# Side-chain substitutions in a minibinder against SdhE

Target, the FAD assembly factor SdhE from Candidatus Pelagibacteraceae: MNKLDAIKRKIKYRSEYRGIKEMDLLLGSFVKKYINIFDYNELLSLYEILEKDDDVIFKWYTGKKENINIPKNKVSDTLKKFKLK

Starting minibinder, 93 residues: DEEEEEEEEDEEEDREQLEKAADMQQLFILYQRRLQRELAGLPPGSPEARRLRRRIRRDARRFFRLMREFYRDFRENRREARERRERRRRRRQ

The two are predicted to dock like this:
């Protein structure tokens, strides 16, 4: 298994919810859309975001200001603009 | 004219944030409905039903806290933006 496949598998596991929380629904849909579009470095950035608590991601996603716990990069900018509908 | 453009941009950002909050509330409702359906399929009074009921309440309390904090921050941010514009206007006079 190459490193690209390994990180994609980790991302899928982290984005699939067991408890179907509201934030997991948003993140699962985002991953489904972008997992085969992002390159390896972008997938590493995505995994870093997914490691944060849902509360942290929620406050960052809905807020206006940058959050020091979510790095500003191409991946987080894409997620910030992402809408399910 | 510059002040009007800044106000329009602030209003656009406010609208976008309110839309995101509304979208998160819709997802929360879907999530809670799924848990309620799961609960309905469990024997009443079972350990599984009690555990799931506690989770439903815990997750609802967390979501209400997040929304309360969102609206508090939203109102504060609007106040700060208005005060910044007023300070800039007074500095020019």
């Amino acid at each position: 298994m190459n490193k690209l496949d390994a990180i994609k598998r980790k991302i899928k596991y982290r984005s699939e919810y067991r408890g179907i929380k509201e934030m997991d629904l948003l993140l699962g849909s985002f991953v489904k859309k972008y997992i085969n579009i992002f390159d390896y470095n972008e997938l590493l950035s995505l995994y870093e975001i997914l490691e944060k608590d849902d509360d942290v991601i929620f406050k960052w996603y809905t807020g206006k200001k940058e959050n020091i716990n979510i790095p500003k990069n191409k991946v987080s900018d894409t997620l910030k603009k992402f809408k399910l509908k | 004219d510059e002040e009007e453009e800044e106000e329009e941009e602030d209003e656009e950002e406010d609208r976008e944030q309110l839309e995101k909050a509304a979208d998160m509330q819709q997802l929360f409702i879907l999530y809670q409905r799924r848990l309620q359906r799961e609960l309905a399929g469990l024997p009443p009074g079972s350990p599984e039903a009690r555990r799931l009921r506690r989770r439903i309440r815990r997750d609802a309390r967390r979501f209400f806290r997040l929304m309360r904090e969102f609206y508090r921050d939203f109102r504060e941010n609007r106040r700060e933006a208005r005060e910044r514009r007023e300070r800039r206007r007074r500095r020019r006079q």

The site on the target has a hydrophobic patch (Ile20, Met23, Leu25, Leu26, Phe58, Tyr61), acidic Glu22 and Asp55, and lysine-bearing loops around Lys64 and Lys83. Two binder helices face it. All structures and binding effects are computed, and none is measured.

Each step modifies the baseline, the best design so far. Substituted residues belong to the binder, and their contact partners to the target.

## Step 1

The substitutions are lysine 20 to leucine, phenylalanine 63 to tyrosine, arginine 65 to serine and phenylalanine 70 to lysine. Lys20 hydrogen-bonds to the target backbone at Tyr61 and Lys80, Phe63 touches Glu22 and Phe58, Arg65 pairs with Asp55, and Phe70 meets Thr62.

Think of this set as a large predicted downgrade to binding. No reliable bound arrangement emerges, so contacts cannot explain the result, and the starting design stays.

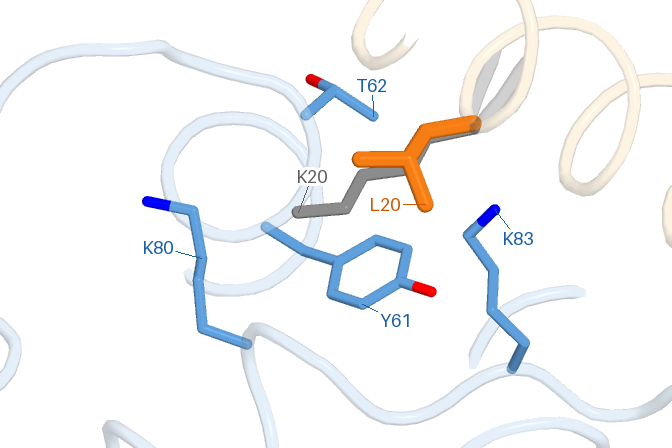
Lysine 20 (gray) to leucine (orange), overlaid on the earlier pose, with target Tyr61, Thr62, Lys80 and Lys83 (blue). In every panel, a dashed line is a polar contact in that particular model; only those that persist from model to model count as bonds in the text.

## Step 2

This step changes glutamate 16 to aspartate, methionine 24 to phenylalanine, phenylalanine 63 to histidine and aspartate 73 to asparagine. Met24 touches target Leu26 and Phe58, and Phe63 touches Glu22 and Phe58; the others lack steady partners.

The modeled combination appears to enhance binding and becomes the baseline. Phe24 additionally reaches Glu22, Met23 and Tyr61, His63 hydrogen-bonds to Glu22, Asp16 forms a salt bridge with Lys83, and Asn73 grazes Lys59. Fuller packing and better polar pairing may both contribute.

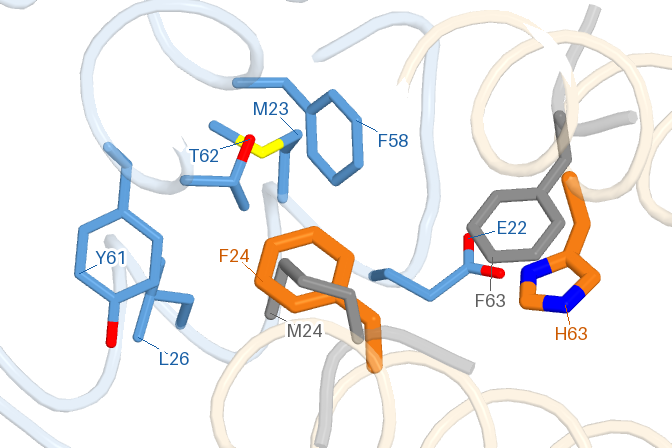
Methionine 24 to phenylalanine and phenylalanine 63 to histidine, with target Glu22, Met23, Leu26, Phe58 and Tyr61.

## Step 3

The substitutions are aspartate 23 to isoleucine and arginine 62 to isoleucine. Asp23 grazes target Lys83 and Leu84, while Arg62 hydrogen-bonds to the Gly19 backbone.

The predicted effect on affinity is beneficial, and both are kept. Ile23 rests against Lys83 and Ile62 against Ile20. Both spots plausibly suit nonpolar side chains, since even lysine offers a hydrocarbon stem.

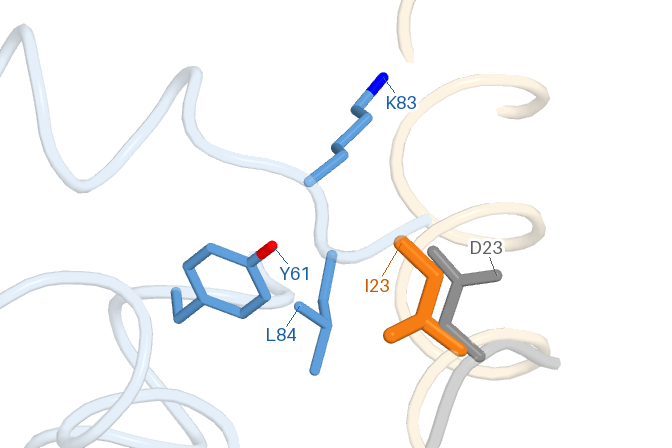
Aspartate 23 to isoleucine, with target Tyr61, Lys83 and Leu84.

## Step 4

Glutamate 13 to arginine and aspartate 14 to phenylalanine replace two acids that contact target Lys64, the latter through a salt bridge.

Think of the pair as neutral for predicted binding; the baseline stays. Neither new residue holds a contact, which suggests that these Lys64 interactions contribute little, as is common for charges exposed to water.

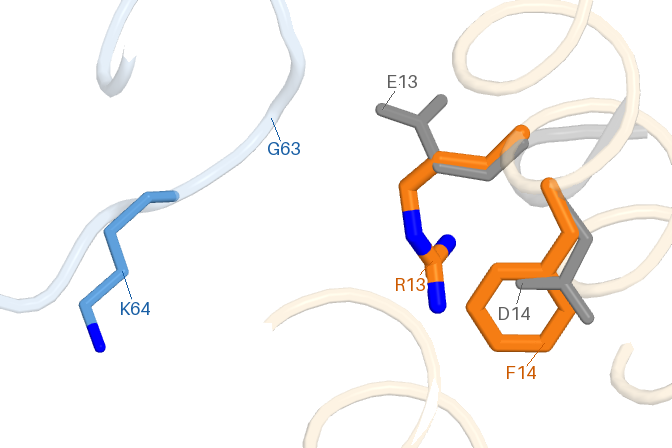
Glutamate 13 to arginine and aspartate 14 to phenylalanine, with target Gly63 and Lys64.

## Step 5

Aspartate 16 to isoleucine and arginine 65 to phenylalanine replace the salt-bridge partners of target Lys83 and Asp55, respectively.

As modeled, the pair appears to impair binding severely and is dropped. Neither hydrophobic replacement finds a steady partner. The lost bridges are the likely cause, and new contacts elsewhere do not compensate.

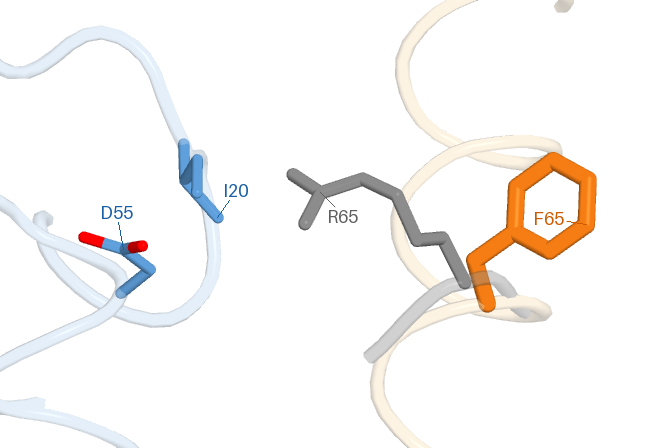
Arginine 65 to phenylalanine, with target Ile20 and Asp55.

## Step 6

The substitutions are lysine 20 to isoleucine and arginine 65 to histidine. Lys20 bonds to the target backbone and lies along Tyr61, Thr62 and Lys83; Arg65 pairs with Asp55.

The expected effect on affinity is strongly detrimental, and the baseline stands. The binder cannot be placed with confidence. Possibly this is because an isoleucine side chain donates no hydrogen bonds and histidine is short and mostly uncharged.

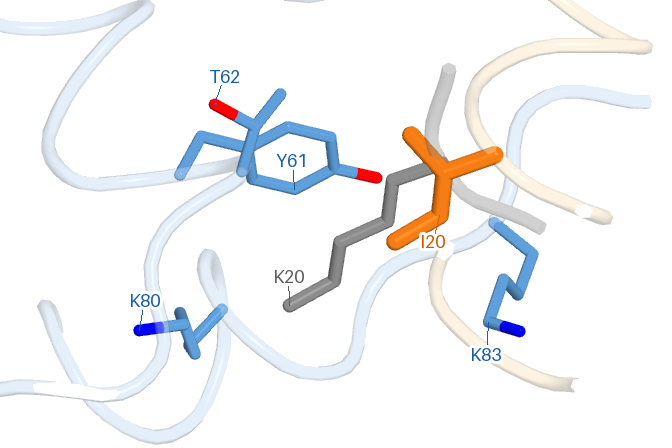
Lysine 20 to isoleucine, with target Tyr61, Thr62, Lys80 and Lys83.

## Step 7

This step changes phenylalanine 24 to asparagine and leucine 27 to methionine. Phe24 covers the target's hydrophobic patch, and Leu27 touches Glu22, Leu25 and Leu84.

Think of this as a major computed downgrade to binding, which is not kept. Asn24 retains only Glu22, Met27 only Leu84, and binder Arg65 loses its bridge. A small polar amide probably leaves the patch poorly covered.

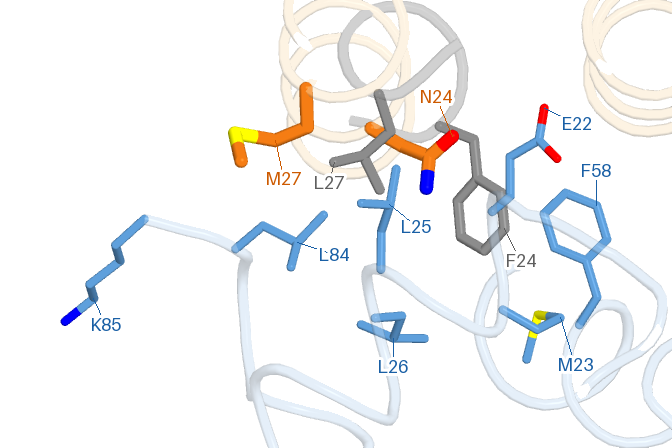
Phenylalanine 24 to asparagine and leucine 27 to methionine, with target Glu22, Leu25, Phe58 and Leu84.

## Step 8

Lysine 20 to valine and phenylalanine 24 to lysine alter the residue bonded to the target's Tyr61 and Lys80 backbone and the ring on its hydrophobic patch.

The modeled pair appears to impair binding greatly and is discarded. No dependable complex results. Removing hydrogen bonds and bringing a charge to a nonpolar surface could each be costly.

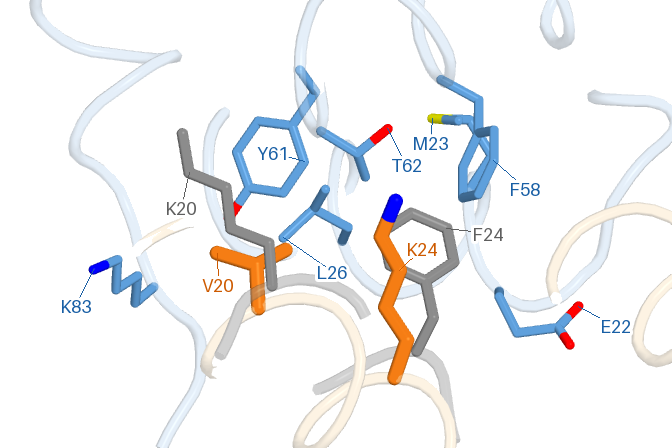
Lysine 20 to valine and phenylalanine 24 to lysine, overlaid on the earlier pose, with target Leu26, Phe58 and Tyr61.

## Step 9

The substitutions are tyrosine 31 to arginine and glutamate 69 to arginine. Tyr31 leans on target Lys21, and Glu69 sits near the similarly charged Asp55.

The predicted effect on affinity is detrimental, so neither is kept. Arg31 still touches Lys21, Arg69 only brushes Asp55, and binder Arg65 loses its bridge. That loss, or repulsion from Lys21, may outweigh any relief near Asp55.

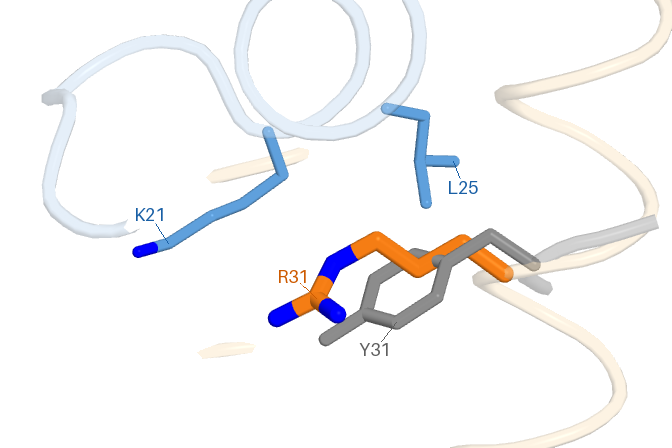
Tyrosine 31 to arginine, with target Lys21 and Leu25.

## Step 10

This step combines aspartate 10 to tyrosine, phenylalanine 24 to methionine, leucine 66 to methionine and alanine 81 to tryptophan. Asp10 and Ala81 graze target Lys64, Phe24 covers the patch, and Leu66 touches Ile20 and Phe58.

Think of the set as a predicted downgrade to binding; the baseline holds. Tyr10 meets Lys64, Met66 keeps both partners and Trp81 has none. Met24 gives up Met23, Leu26 and Tyr61, and binder Arg65 loses its bridge; either could explain the decline.

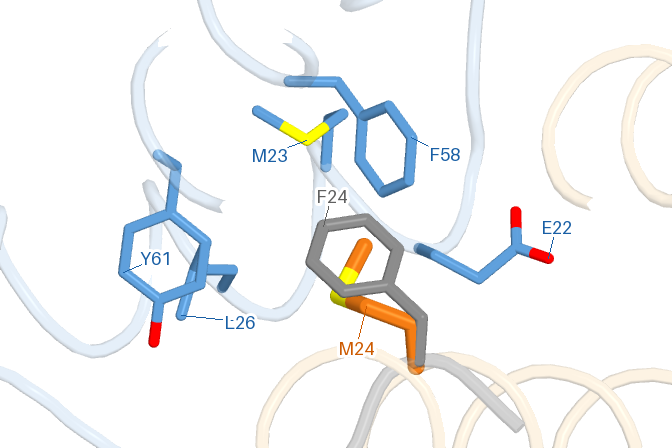
Phenylalanine 24 to methionine, with target Glu22, Met23, Leu26, Phe58 and Tyr61.

## Step 11

The substitutions are isoleucine 23 to leucine and phenylalanine 70 to histidine. Ile23 touches target Lys83, and Phe70 touches Phe58 and Thr62.

In the model, the pair appears to impair binding and is set aside. Leu23 adds contact with Leu84 and His70 adds a hydrogen bond to Thr62, so the contacts do not explain the decline.

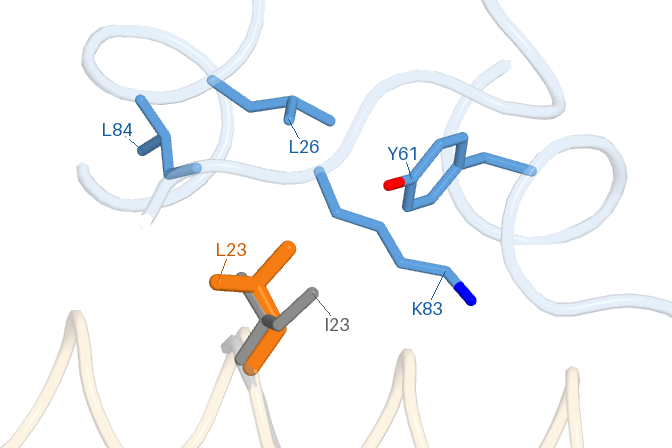
Isoleucine 23 to leucine, with target Leu26, Tyr61, Lys83 and Leu84.

## Step 12

This step changes phenylalanine 28 to tyrosine and isoleucine 29 to leucine. Phe28 lies against target Glu22, while Ile29 has no steady partner.

No appreciable effect on affinity is expected, and the baseline remains. Tyr28 keeps the Glu22 contact and Leu29 stays unengaged, consistent with two conservative substitutions.

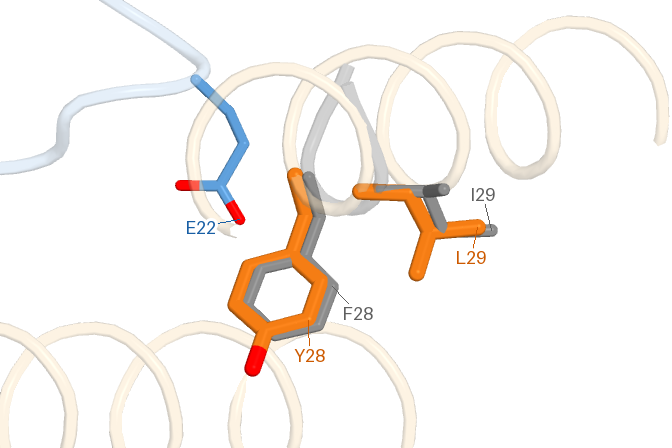
Phenylalanine 28 to tyrosine and isoleucine 29 to leucine, with target Glu22.

## Step 13

Glutamate 19 to glutamine and phenylalanine 70 to valine replace a salt-bridge partner of target Lys83 and a ring against Phe58 and Thr62.

Think of these as a computed downgrade to binding, not carried forward. Gln19 hydrogen-bonds to Lys83, Val70 keeps both partners, and binder Lys20 leaves Thr62. The lost charge pairing or the smaller nonpolar surface may be responsible.

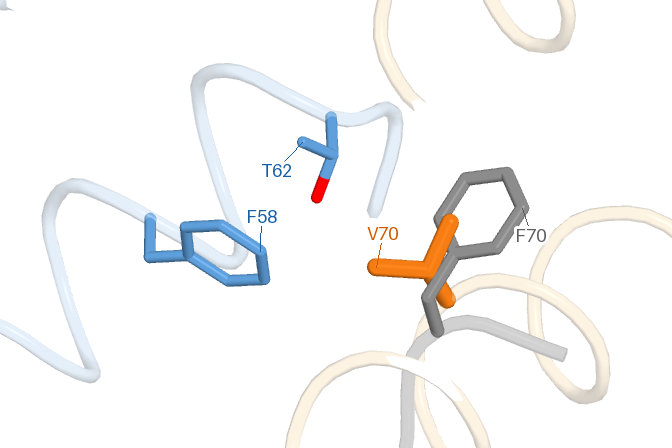
Phenylalanine 70 to valine, with target Phe58 and Thr62.

## Step 14

The substitutions are glutamine 17 to aspartate, arginine 65 to lysine, methionine 67 to phenylalanine and asparagine 73 to tyrosine. Gln17 touches target Gly63 and Lys64, Arg65 pairs with Asp55, Met67 meets Phe58, and Asn73 grazes Lys59.

The modeled set appears to impair binding sharply and is dropped. Asp17 shifts to Thr62, Phe67 stays on Phe58, and Tyr73 engages Gly63 and Lys64. Lys65 holds no contact, hinting that positive charge alone cannot replace arginine's reach.

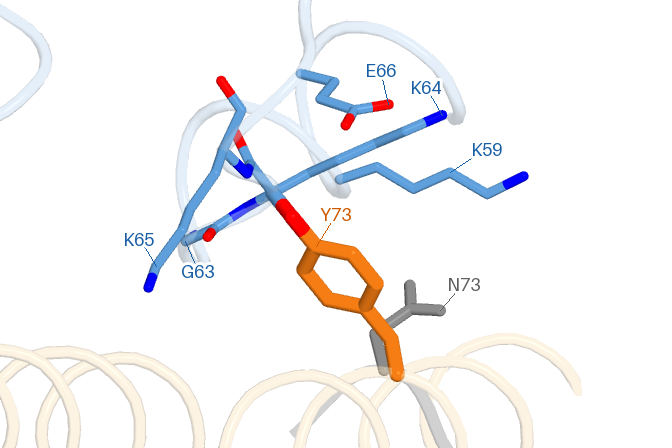
Asparagine 73 to tyrosine, with target Lys59, Gly63 and Lys64.

## Step 15

This step changes glutamate 19 to alanine and phenylalanine 24 to leucine. Glu19 pairs with target Lys83, and Phe24 spans the patch.

The computed effect on affinity is detrimental, leaving the baseline in place. Ala19 hardly reaches Lys83, and Leu24 misses Met23 and Tyr61. The missing bridge and thinner packing are both plausible causes.

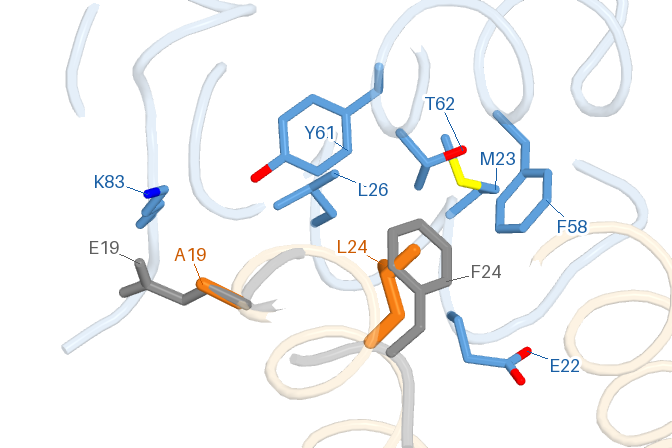
Glutamate 19 to alanine and phenylalanine 24 to leucine, with target Met23, Phe58, Tyr61 and Lys83.

## Step 16

The substitutions are isoleucine 62 to phenylalanine and leucine 66 to tyrosine. Both original residues touch target Ile20, and Leu66 also touches Phe58.

Think of the pair as a steep predicted downgrade to binding; neither is kept. The rings retain those partners and Tyr66 adds Asp55, so the contacts give no clear reason. The extra bulk may fit poorly.

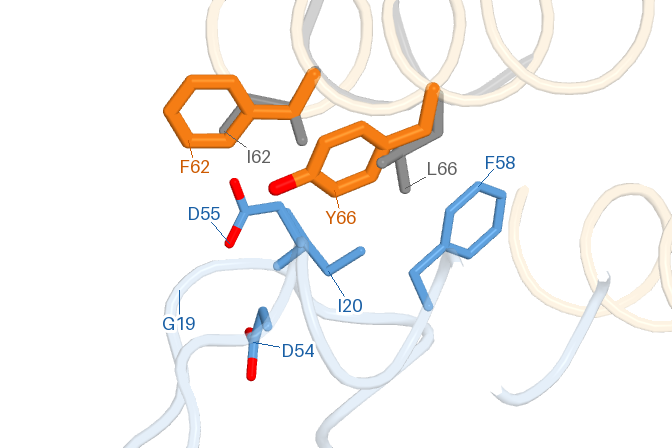
Isoleucine 62 to phenylalanine and leucine 66 to tyrosine, with target Ile20, Asp55 and Phe58.

## Step 17

This step changes glutamine 17 to phenylalanine and leucine 66 to lysine. Gln17 rests on target Gly63 and Lys64, and Leu66 on Ile20 and Phe58.

As modeled, the pair appears to impair binding severely and is discarded. The binder's placement is uncertain, but a charge between two hydrophobic target residues is one possible cause.

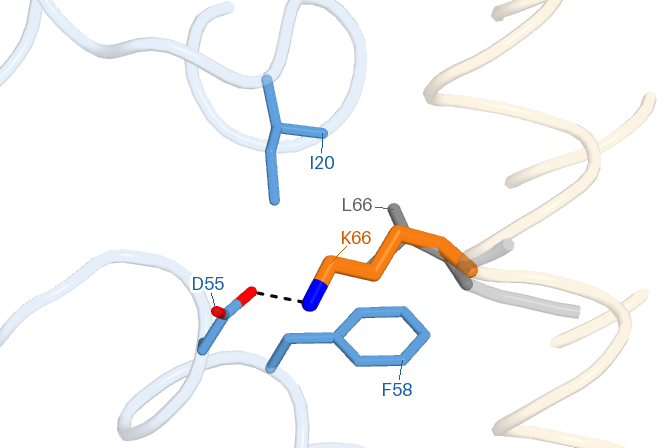
Leucine 66 to lysine, with target Ile20, Asp55 and Phe58.

## Step 18

The substitutions are glutamine 26 to arginine and leucine 30 to arginine. Gln26 only brushes target Lys85, and Leu30 has no steady partner.

The predicted effect on affinity is beneficial, and this becomes the baseline. Arg26 and Arg30 hydrogen-bond to the backbone of Leu84 and Lys85, respectively. Long hydrogen-bond donors seem to suit this end of the target chain despite its lysines.

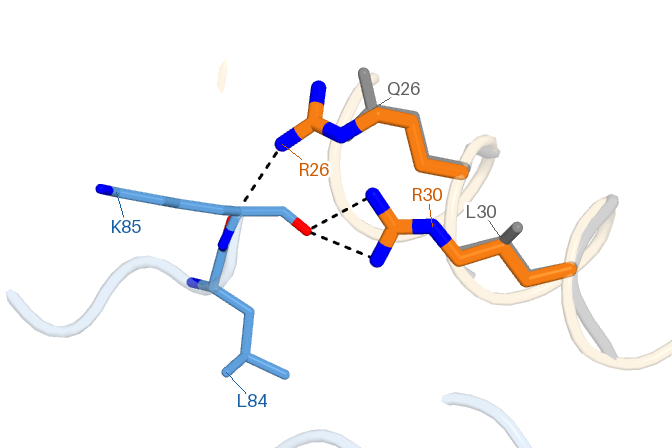
Glutamine 26 to arginine and leucine 30 to arginine, with target Leu84 and Lys85.

## Step 19

This step changes phenylalanine 24 to tyrosine and tyrosine 31 to leucine. Phe24 covers the patch, and Tyr31 touches target Lys21.

Think of this as a large expected downgrade to binding, which is not kept. Leu31 adds Glu22 and Leu25, but Tyr24 retains only Glu22 and Phe58, and binder Arg26 loses its hydrogen bond. The patch may not accommodate a hydroxyl.

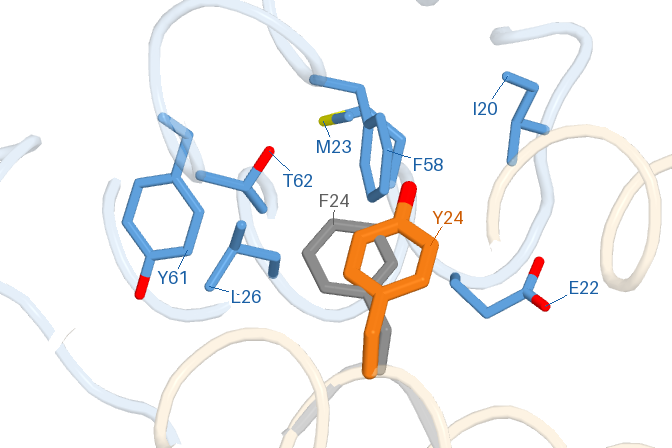
Phenylalanine 24 to tyrosine, with target Glu22, Met23, Leu26, Phe58 and Tyr61.

## What the target favors

The best design overall comes from step 18: DEEEEEEEEDEEEDRDQLEKAAIFQRLFIRYQRRLQRELAGLPPGSPEARRLRRRIRRDARIHFRLMREFYRNFRENRREARERRERRRRRRQ

It carries the substitutions of steps 2, 3 and 18 and is predicted to bind far better than the start, with a confidently modeled interface.

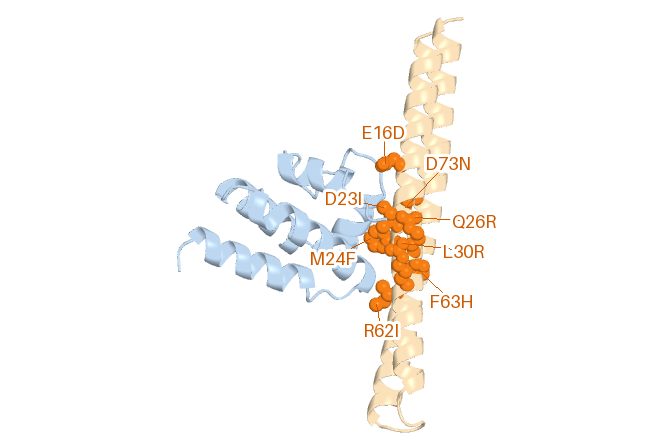
The final complex, with the target pale blue, the binder pale orange and side chains differing from the start as orange spheres.

Every step changes several residues, so individual roles are inferred. On the binder's first helix, the predictions favor Phe24 against the hydrophobic patch and Lys20 bonded to the target backbone; every variant replacing either fares worse. They also favor acidic Asp16 and Glu19 with nonpolar Ile23 around target Lys83, and arginines at 26 and 30 reaching the target's terminal backbone.

On the second helix, they favor aliphatic Ile62 and Leu66 against target Ile20, aromatic Phe70 against Phe58, polar His63 toward Glu22, and Arg65 paired with Asp55. Binder positions 13, 14, 28 and 29 tolerate the substitutions tried. The predictions disfavor smaller or more polar residues at 24, aliphatic residues at 20, aromatic rings at 62 and 66 together, probably a charge at 66, and loss of the salt bridges to target Asp55 and Lys83.